Tuning a minibinder against a MoaD/ThiS family protein

The target is a MoaD/ThiS family protein from Ectothiorhodospiraceae: MRVTVSASIMLEDYLPTTESDGQNENSERTITLDLPEASGPLDVMKAAGIPEDAAPLISLNGAVIPRSRQSEQTINEGDHLHFMPSLKGG

The starting binder has 69 residues: GSYRVRFRFRGRNYFIEIAARTRRILRVTVDGVLIREVRVLYRDNDLVAMAFRVDGRLFTLAVDLTGHQ

The two are predicted to dock like this:
Amino acid sequence: MRVTVSASIMLEDYLPTTESDGQNENSERTITLDLPEASGPLDVMKAAGIPEDAAPLISLNGAVIPRSRQSEQTINEGDHLHFMPSLKGG
Amino acid sequence: GSYRVRFRFRGRNYFIEIAARTRRILRVTVDGVLIREVRVLYRDNDLVAMAFRVDGRLFTLAVDLTGHQ
Repeated sequence: MRVTVSASIMLEDYLPTTESDGQNENSERTITLDLPEASGPLDVMKAAGIPEDAAPLISLNGAVIPRSRQSEQTINEGDHLHFMPSLKGG
Repeated sequence: GSYRVRFRFRGRNYFIEIAARTRRILRVTVDGVLIREVRVLYRDNDLVAMAFRVDGRLFTLAVDLTGHQ
């Protein structure tokens, strides 16, 4: 199963580097991952290199997945996942 | 509530400040410059996720609203 992944600018450096790394044209970098068919959003996060302690918010095809539903969310061939940080106030 | 983040990306430092209250984003600045168009991507009792552009680049992040009631 293949999915695409992008991340907020604050998390983008966790994503695997490609030979096109010097081609950043002010556009969000997107990578493609090949994962087992039963994979969920948290499996995608791990495969993308984003650490668990970053605890990002996850978007599936433009729709934010509530944290309570992340472990049960189904993903399919060709889906796009986006990861963004969640900040705590002072 | 007040939220601050500093990070470096591609040789540039960024300083983002966000003011939010009662599940609303009141003000967002990047390096002291007010962001005029902030899009709310998702909102519930615990967090607000947002997107905005700086120099054409899309920034996305969420702020945790718990503890600011």

The site centres on the target's C-terminal tail, Pro85 to Gly90, which pairs with the binder's sixth strand through backbone hydrogen bonds. Around it, the target offers a hydrophobic loop at Ile9 and Met10, the acidic pair Glu12 and Asp13, and a surface containing Leu57, Val64, Arg67 and Met84. All structures and binding effects here are computed estimates that experiments would have to confirm.

Each mutant is made from the best binder so far, called the parent.

Problem: What happens with tyrosine 3 to phenylalanine, leucine 47 to asparagine and arginine 57 to histidine? Tyr3 lies along the target's tail, Leu47 touches target Leu57, and Arg57 contacts target Ile9 and forms a salt bridge with Glu12.

Solution: Predicted binding is about the same, and the parent stays. Phe3 keeps the tail contacts, Asn47 adds a hydrogen bond to target Ser86, and His57 loses the salt bridge. Gains and losses may cancel.

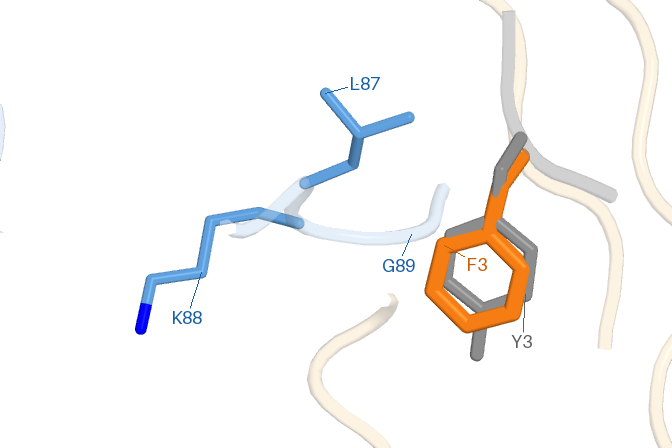
Tyrosine 3 to phenylalanine, with the old side chain gray, the new one orange, and target Leu87, Lys88 and Gly89 blue. Only one of the repeated predictions is pictured each time, with dashes for its possible hydrogen bonds; the description keeps to bonds found in a majority of the models.

Problem: Binder Arg10 sits in a loop near the like charge of target Arg29. What does arginine 10 to phenylalanine do?

Solution: The mutant is expected to be a stronger binder and becomes the parent. Phe10 makes no lasting target contact, so relief of repulsion is a plausible cause. Elsewhere, binder Arg53 gains a hydrogen bond to target Asn26.

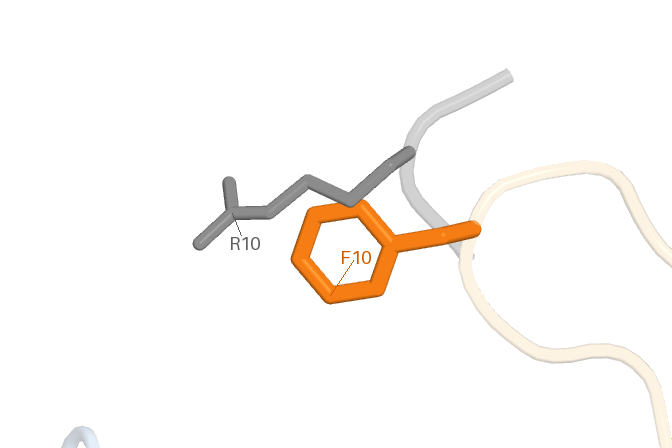
Arginine 10 to phenylalanine, with the old binder laid onto the new pose and no target residue close enough to draw.

Problem: Binder Ala49, in the fifth strand, only grazes target Leu57 and Met84. How does alanine 49 to valine fare?

Solution: The modelled interface deteriorates sharply. Val49 reaches target Met84, but binder Leu41 loses its own contact with that residue. The branched side chain may crowd a space that suits a methyl group.

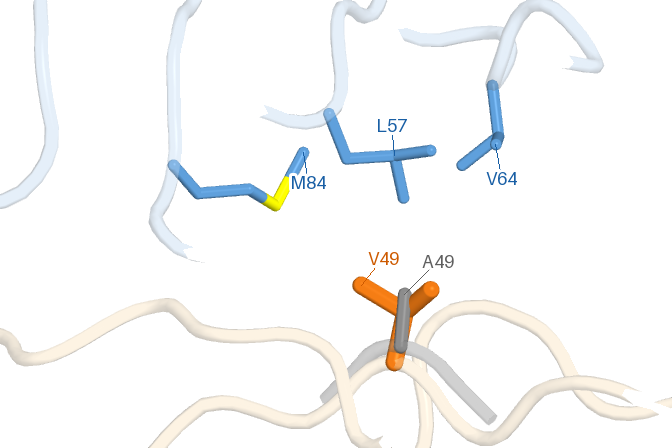
Alanine 49 to valine beside target Leu57, Val64 and Met84.

Problem: What about valine 63 to isoleucine, at a sixth-strand position that just brushes target Leu87?

Solution: The modelled interface is about as good as before, so the parent is kept. Ile63 rests against target Leu87 while binder Leu61 loses that contact, which suggests one hydrophobic contact is traded for another.

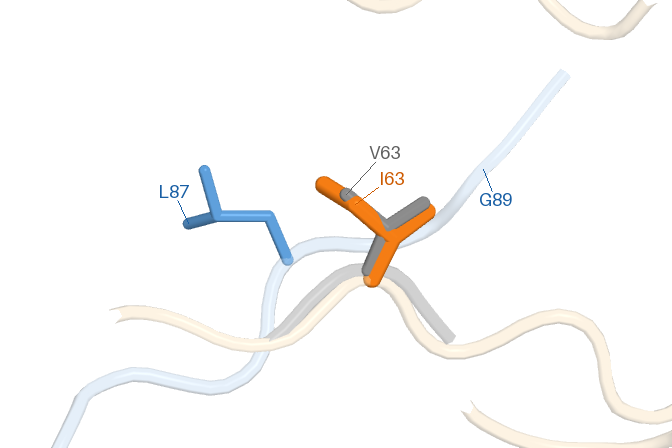
Valine 63 to isoleucine with target Leu87 and Gly89.

Problem: What follows from threonine 60 to isoleucine, leucine 61 to tyrosine and threonine 66 to glutamate? Thr60 hydrogen bonds to target Ser8 and His82, Leu61 nestles against target Met10, Pro85 and Leu87, and Thr66 hydrogen bonds to target Lys88.

Solution: This is expected to be a much weaker binder, and it has no reliable bound structure. Losing the Thr60 hydroxyl or enlarging Leu61 could disturb the pairing strand, but the three effects cannot be separated.

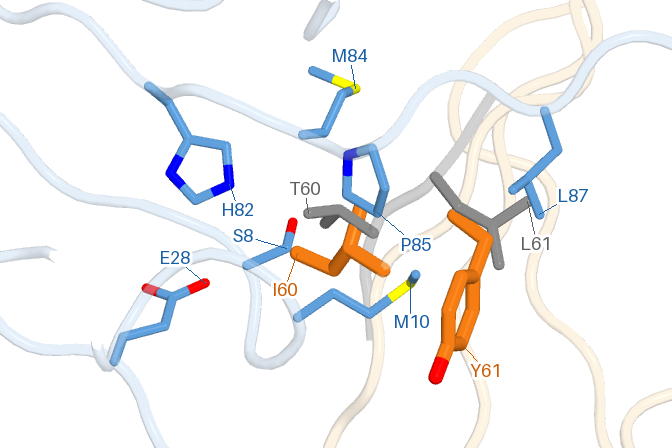
Threonine 60 to isoleucine and leucine 61 to tyrosine, with target residues including Ser8, Met10, His82 and Leu87.

Problem: From the fifth strand, binder Arg53 hydrogen bonds to target Asn26. What is the effect of arginine 53 to tyrosine?

Solution: Predicted binding is far weaker. Tyr53 finds no steady partner, and several hydrophobic contacts rearrange elsewhere. A rigid ring probably cannot reproduce the reach of arginine's flexible, polar side chain.

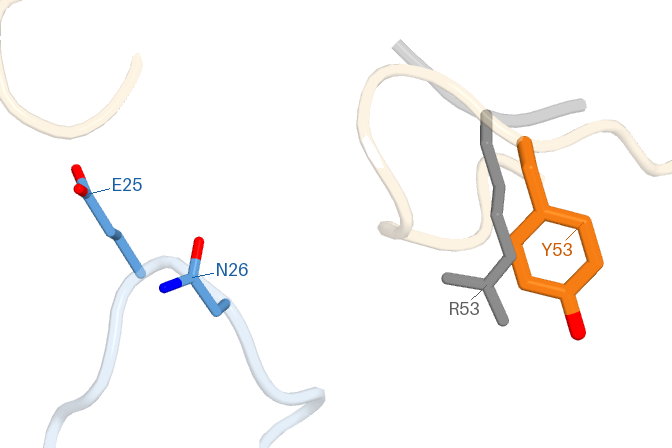
Arginine 53 to tyrosine near target Glu25 and Asn26.

Problem: How do phenylalanine 7 to alanine, leucine 58 to proline and phenylalanine 59 to tyrosine work together? Phe7 touches target Met10 and Leu87, Leu58 touches target Asn26, and Phe59 covers target Ile9 and Met10.

Solution: The modelled interface deteriorates greatly. Ala7 loses target Met10 and Pro58 loses target Asn26, while Tyr59 keeps its partners. A cavity at position 7 and a proline distorting the sixth strand are both plausible causes.

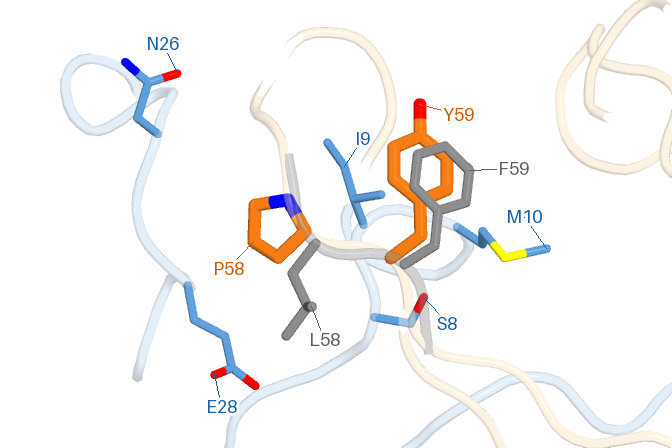
Phenylalanine 59 to tyrosine and leucine 58 to proline, with target residues including Ile9, Met10 and Asn26.

Problem: Binder Leu61 sits among target Met10, Pro85 and Leu87. What does leucine 61 to phenylalanine do alone?

Solution: A much weaker binder is expected. Phe61 holds on to target Pro85 and Leu87, but both it and binder Phe59 lose target Met10. The ring seems to fit this cluster less well than leucine does.

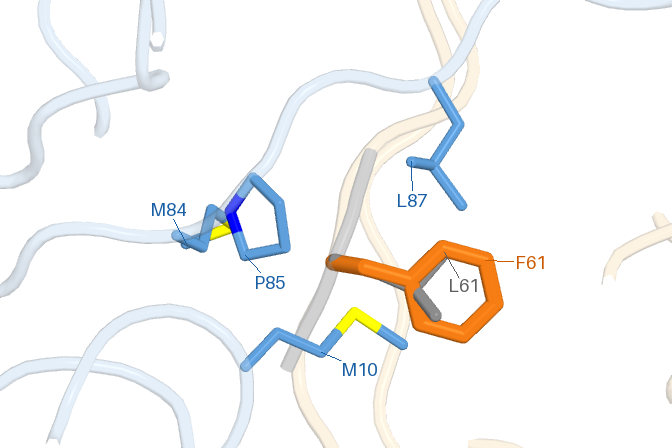
Leucine 61 to phenylalanine among target Met10, Met84, Pro85 and Leu87.

Problem: Binder Ala62 makes backbone hydrogen bonds with target Pro85 and Leu87 and touches target Leu57 and Ser86. What comes of alanine 62 to isoleucine?

Solution: The modelled interface becomes far worse. The backbone bonds survive, but Ile62 exchanges target Ser86 for Met84, which binder Leu41 no longer touches. As at position 49, added bulk may displace a neighbour.

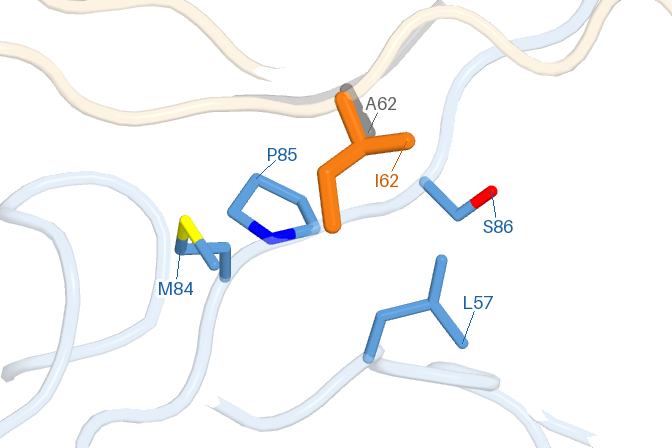
Alanine 62 to isoleucine with target Leu57, Met84, Pro85 and Ser86.

Problem: In the first strand, binder Phe7 spans target Met10 and Leu87. What if phenylalanine 7 to tyrosine adds a hydroxyl?

Solution: Predicted binding weakens greatly. Tyr7 hydrogen bonds to the backbone of target Ile9 but leaves Leu87, and binder Arg57 loses its salt bridge. Accommodating the hydroxyl may shift the binder at a cost that one new bond cannot repay.

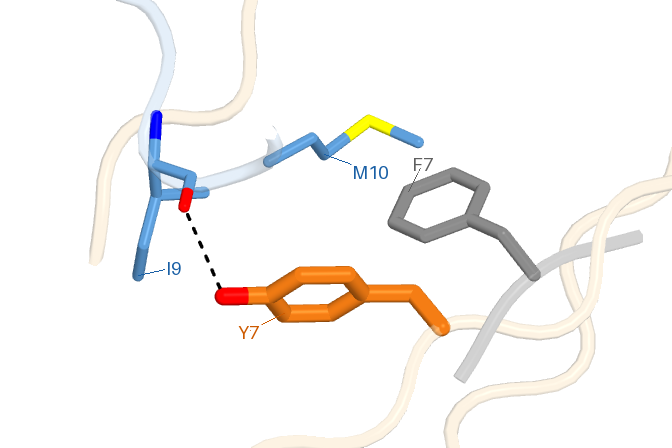
Phenylalanine 7 to tyrosine near target Ile9 and Met10, with the old binder laid onto the new pose.

Problem: Back at binder Ala62, beside target Leu57 and Ser86, how does alanine 62 to glutamine fare?

Solution: It is expected to be a weaker binder, though the drop is smaller than with isoleucine. Gln62 keeps the old contacts and adds a hydrogen bond to target Ser86, so contacts do not explain the loss. Both substitutions suggest limited room.

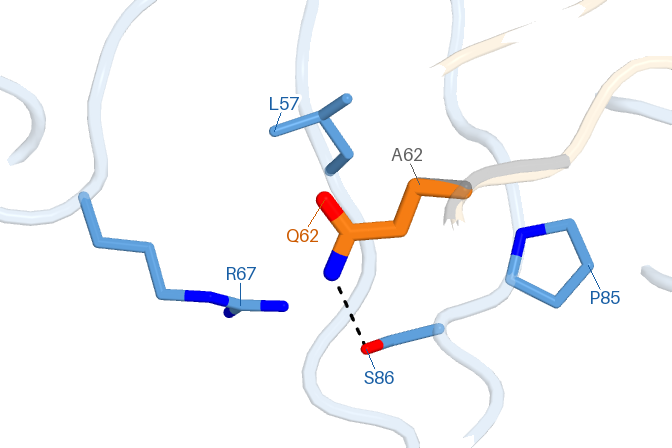
Alanine 62 to glutamine with target Leu57, Arg67, Pro85 and Ser86.

Problem: What results from valine 5 to leucine, arginine 57 to aspartate and leucine 61 to tyrosine? Val5 touches target Leu87, Arg57 pairs with target Glu12, and Leu61 lies between the target's Met10 and its tail.

Solution: Predicted binding is much weaker, and the binder cannot be placed with confidence. Asp57 could repel target Glu12, and Tyr61 repeats the aromatic bulk disfavored earlier, though neither is isolated here.

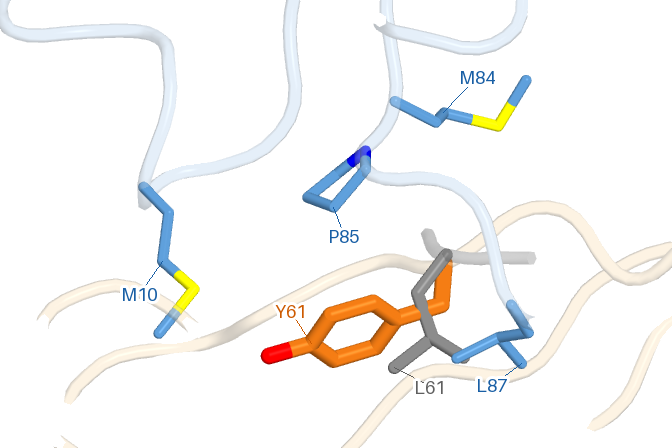
Leucine 61 to tyrosine with target Met10, Met84, Pro85 and Leu87.

Problem: What does arginine 53 to valine do at the position that hydrogen bonds to target Asn26?

Solution: The modelled interface deteriorates severely. Val53 has no stable target contact, and binder Phe7, Phe9 and Leu41 each lose a partner, just as with tyrosine. Arginine may help hold the whole binder in position.

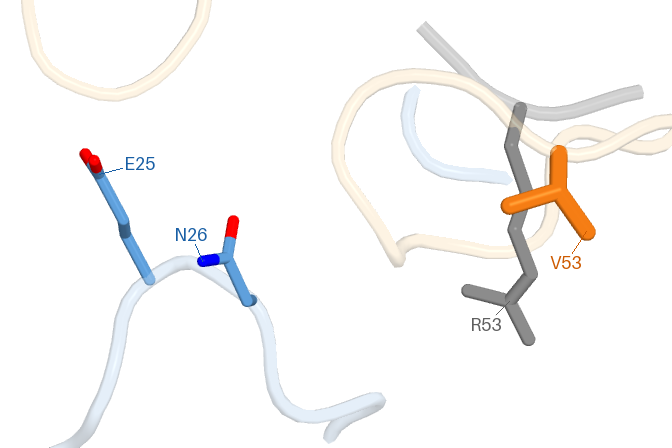
Arginine 53 to valine near target Glu25 and Asn26.

Problem: How does phenylalanine 7 to isoleucine compare with the ring that touches target Met10 and Leu87?

Solution: This mutant is expected to be a far weaker binder. Ile7 contacts target Ile9 and Met10 but misses Leu87, and binder Arg57 loses its salt bridge. Of the residues tried here, only phenylalanine links target Met10 with Leu87, which may explain the preference.

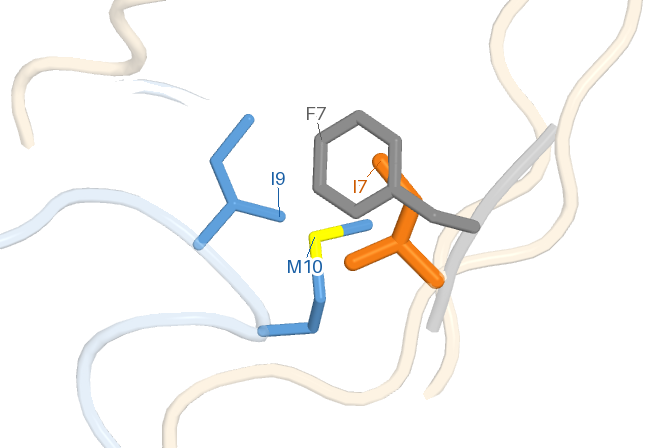
Phenylalanine 7 to isoleucine near target Ile9 and Met10, with the old binder laid onto the new pose.

Problem: Binder Leu47, in the fifth strand, leans on target Leu57. What happens with leucine 47 to glutamate?

Solution: The modelled interface improves, and this mutant becomes the parent. Glu47 forms a salt bridge with target Arg67 and a hydrogen bond with Ser86. The earlier Asn47 also reached that serine, in a triple mutant with no net gain, so the charge pairing is a likely contributor.

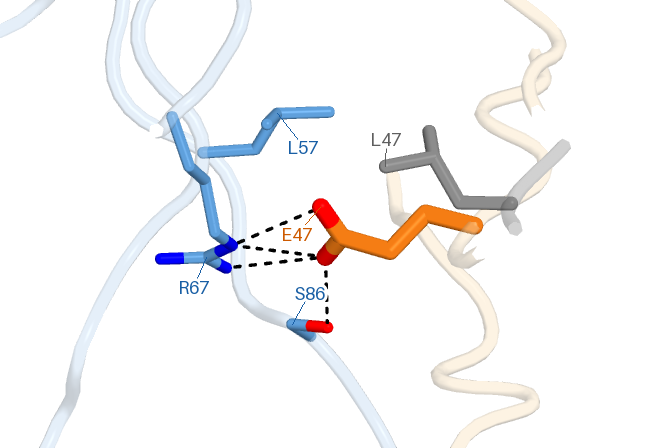
Leucine 47 to glutamate with target Leu57, Arg67 and Ser86.

Problem: What about arginine 6 to tyrosine, phenylalanine 10 to arginine and phenylalanine 59 to methionine? Arg6 and Phe10 have no persistent target contacts, while Phe59 lies against target Ile9 and Met10.

Solution: A stronger binder is expected, and all three changes carry forward. Tyr6 has no steady partner, Met59 keeps both contacts, and the restored Arg10 now forms salt bridges with target Glu12 and Asp13. It originally sat near target Arg29, so its value may depend on which charges it faces. Methionine's flexibility could also help, and no single change can take the credit.

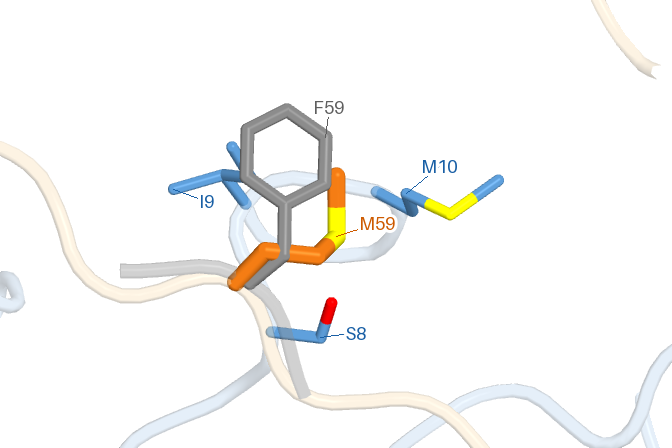
Phenylalanine 59 to methionine beside target Ser8, Ile9 and Met10.

Problem: The binder's last residue, Gln69, makes only glancing contact with target Gly90. What does glutamine 69 to serine do?

Solution: Predicted binding is essentially unchanged, and the parent stays. Ser69 has no steady contact, and there was probably little to lose.

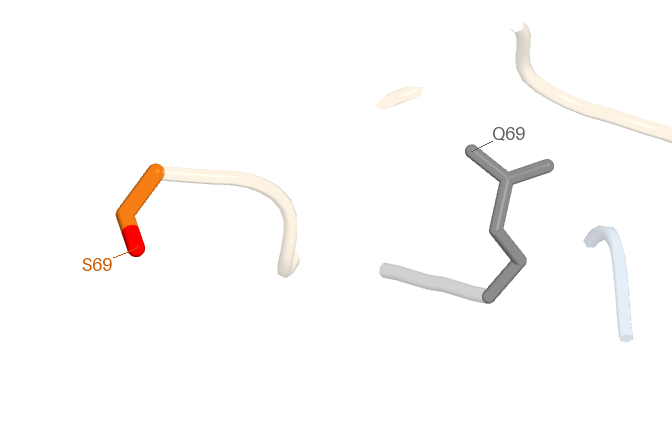
Glutamine 69 to serine, with the old binder laid onto the new pose and no target residue near enough to show.

Problem: How does a larger residue fare at that same light contact with target Gly90, in glutamine 69 to tyrosine?

Solution: The modelled interface holds level, so the parent is again kept. Tyr69 does not settle on the target either, suggesting that this end of the binder contributes little.

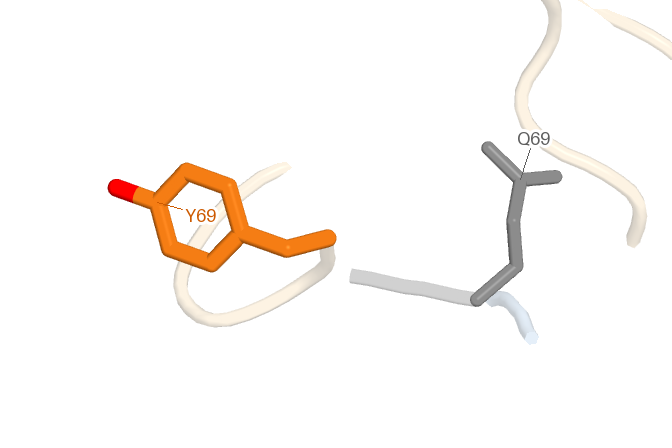
Glutamine 69 to tyrosine, with the old binder laid onto the new pose and no target residue within drawing range.

Problem: What comes of leucine 58 to glutamine, methionine 59 to isoleucine and aspartate 64 to glutamine? Leu58 touches target Asn26, Met59 touches target Ile9 and Met10, and Asp64 bonds to the backbone of target Leu87 and forms a salt bridge with Lys88.

Solution: The modelled interface deteriorates. Gln64 gains hydrogen bonds to target Ser86 but gives up the salt bridge, Ile59 loses target Met10, and Gln58 loses target Asn26. Together, these losses appear to outweigh the new bonds.

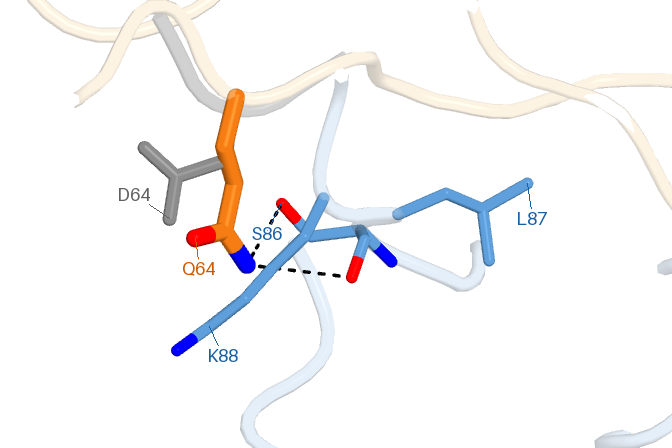
Aspartate 64 to glutamine with target Ser86, Leu87 and Lys88.

The best design differs from the start by arginine 6 to tyrosine, leucine 47 to glutamate and phenylalanine 59 to methionine, with position 10 back at arginine. Its interface is confidently modelled, and it is expected to be a much stronger binder than the starting design.

Its sequence is: GSYRVYFRFRGRNYFIEIAARTRRILRVTVDGVLIREVRVLYRDNDEVAMAFRVDGRLMTLAVDLTGHQ

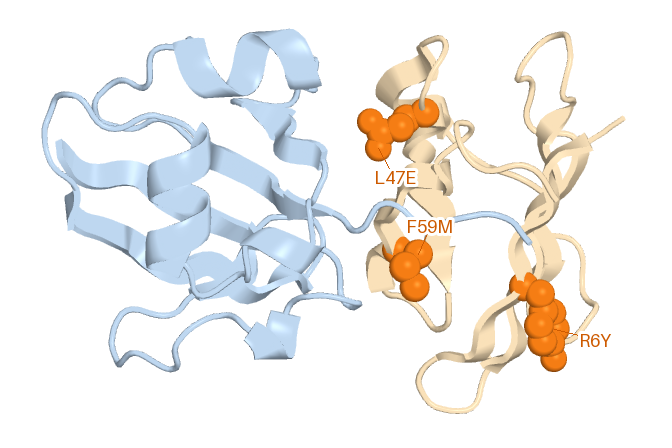
The final complex, with the target pale blue, the binder pale orange, and side chains that differ from the start as orange spheres.

For this target, the predictions favor a binder strand that pairs with the C-terminal tail through the backbones of positions 62 and 64, with binder Thr60 hydrogen bonding to target Ser8 and His82. Hydrophobic side chains nearby need the appropriate size: phenylalanine at 7 to span target Met10 and Leu87, leucine at 61 against the tail, and alanine at 49 and 62. Binder Phe9 and Met59 cover target Ile9 and Met10, while binder Leu41 and Tyr42 meet target Met84 and Val64.

Around that core, the predictions favor complementary polar groups. Binder Glu47 pairs with target Arg67, binder Asp64 with target Lys88, and binder Arg10 and Arg57 with the target's acidic patch at Glu12 and Asp13. Position 53 does best as an arginine reaching target Asn26.

The changes to avoid are extra bulk at 49 or 62, an aromatic ring at 61, and replacement of Phe7 or Arg53. In these models, a new hydrogen bond or a larger side chain is a poor trade when it disturbs packing that already fits.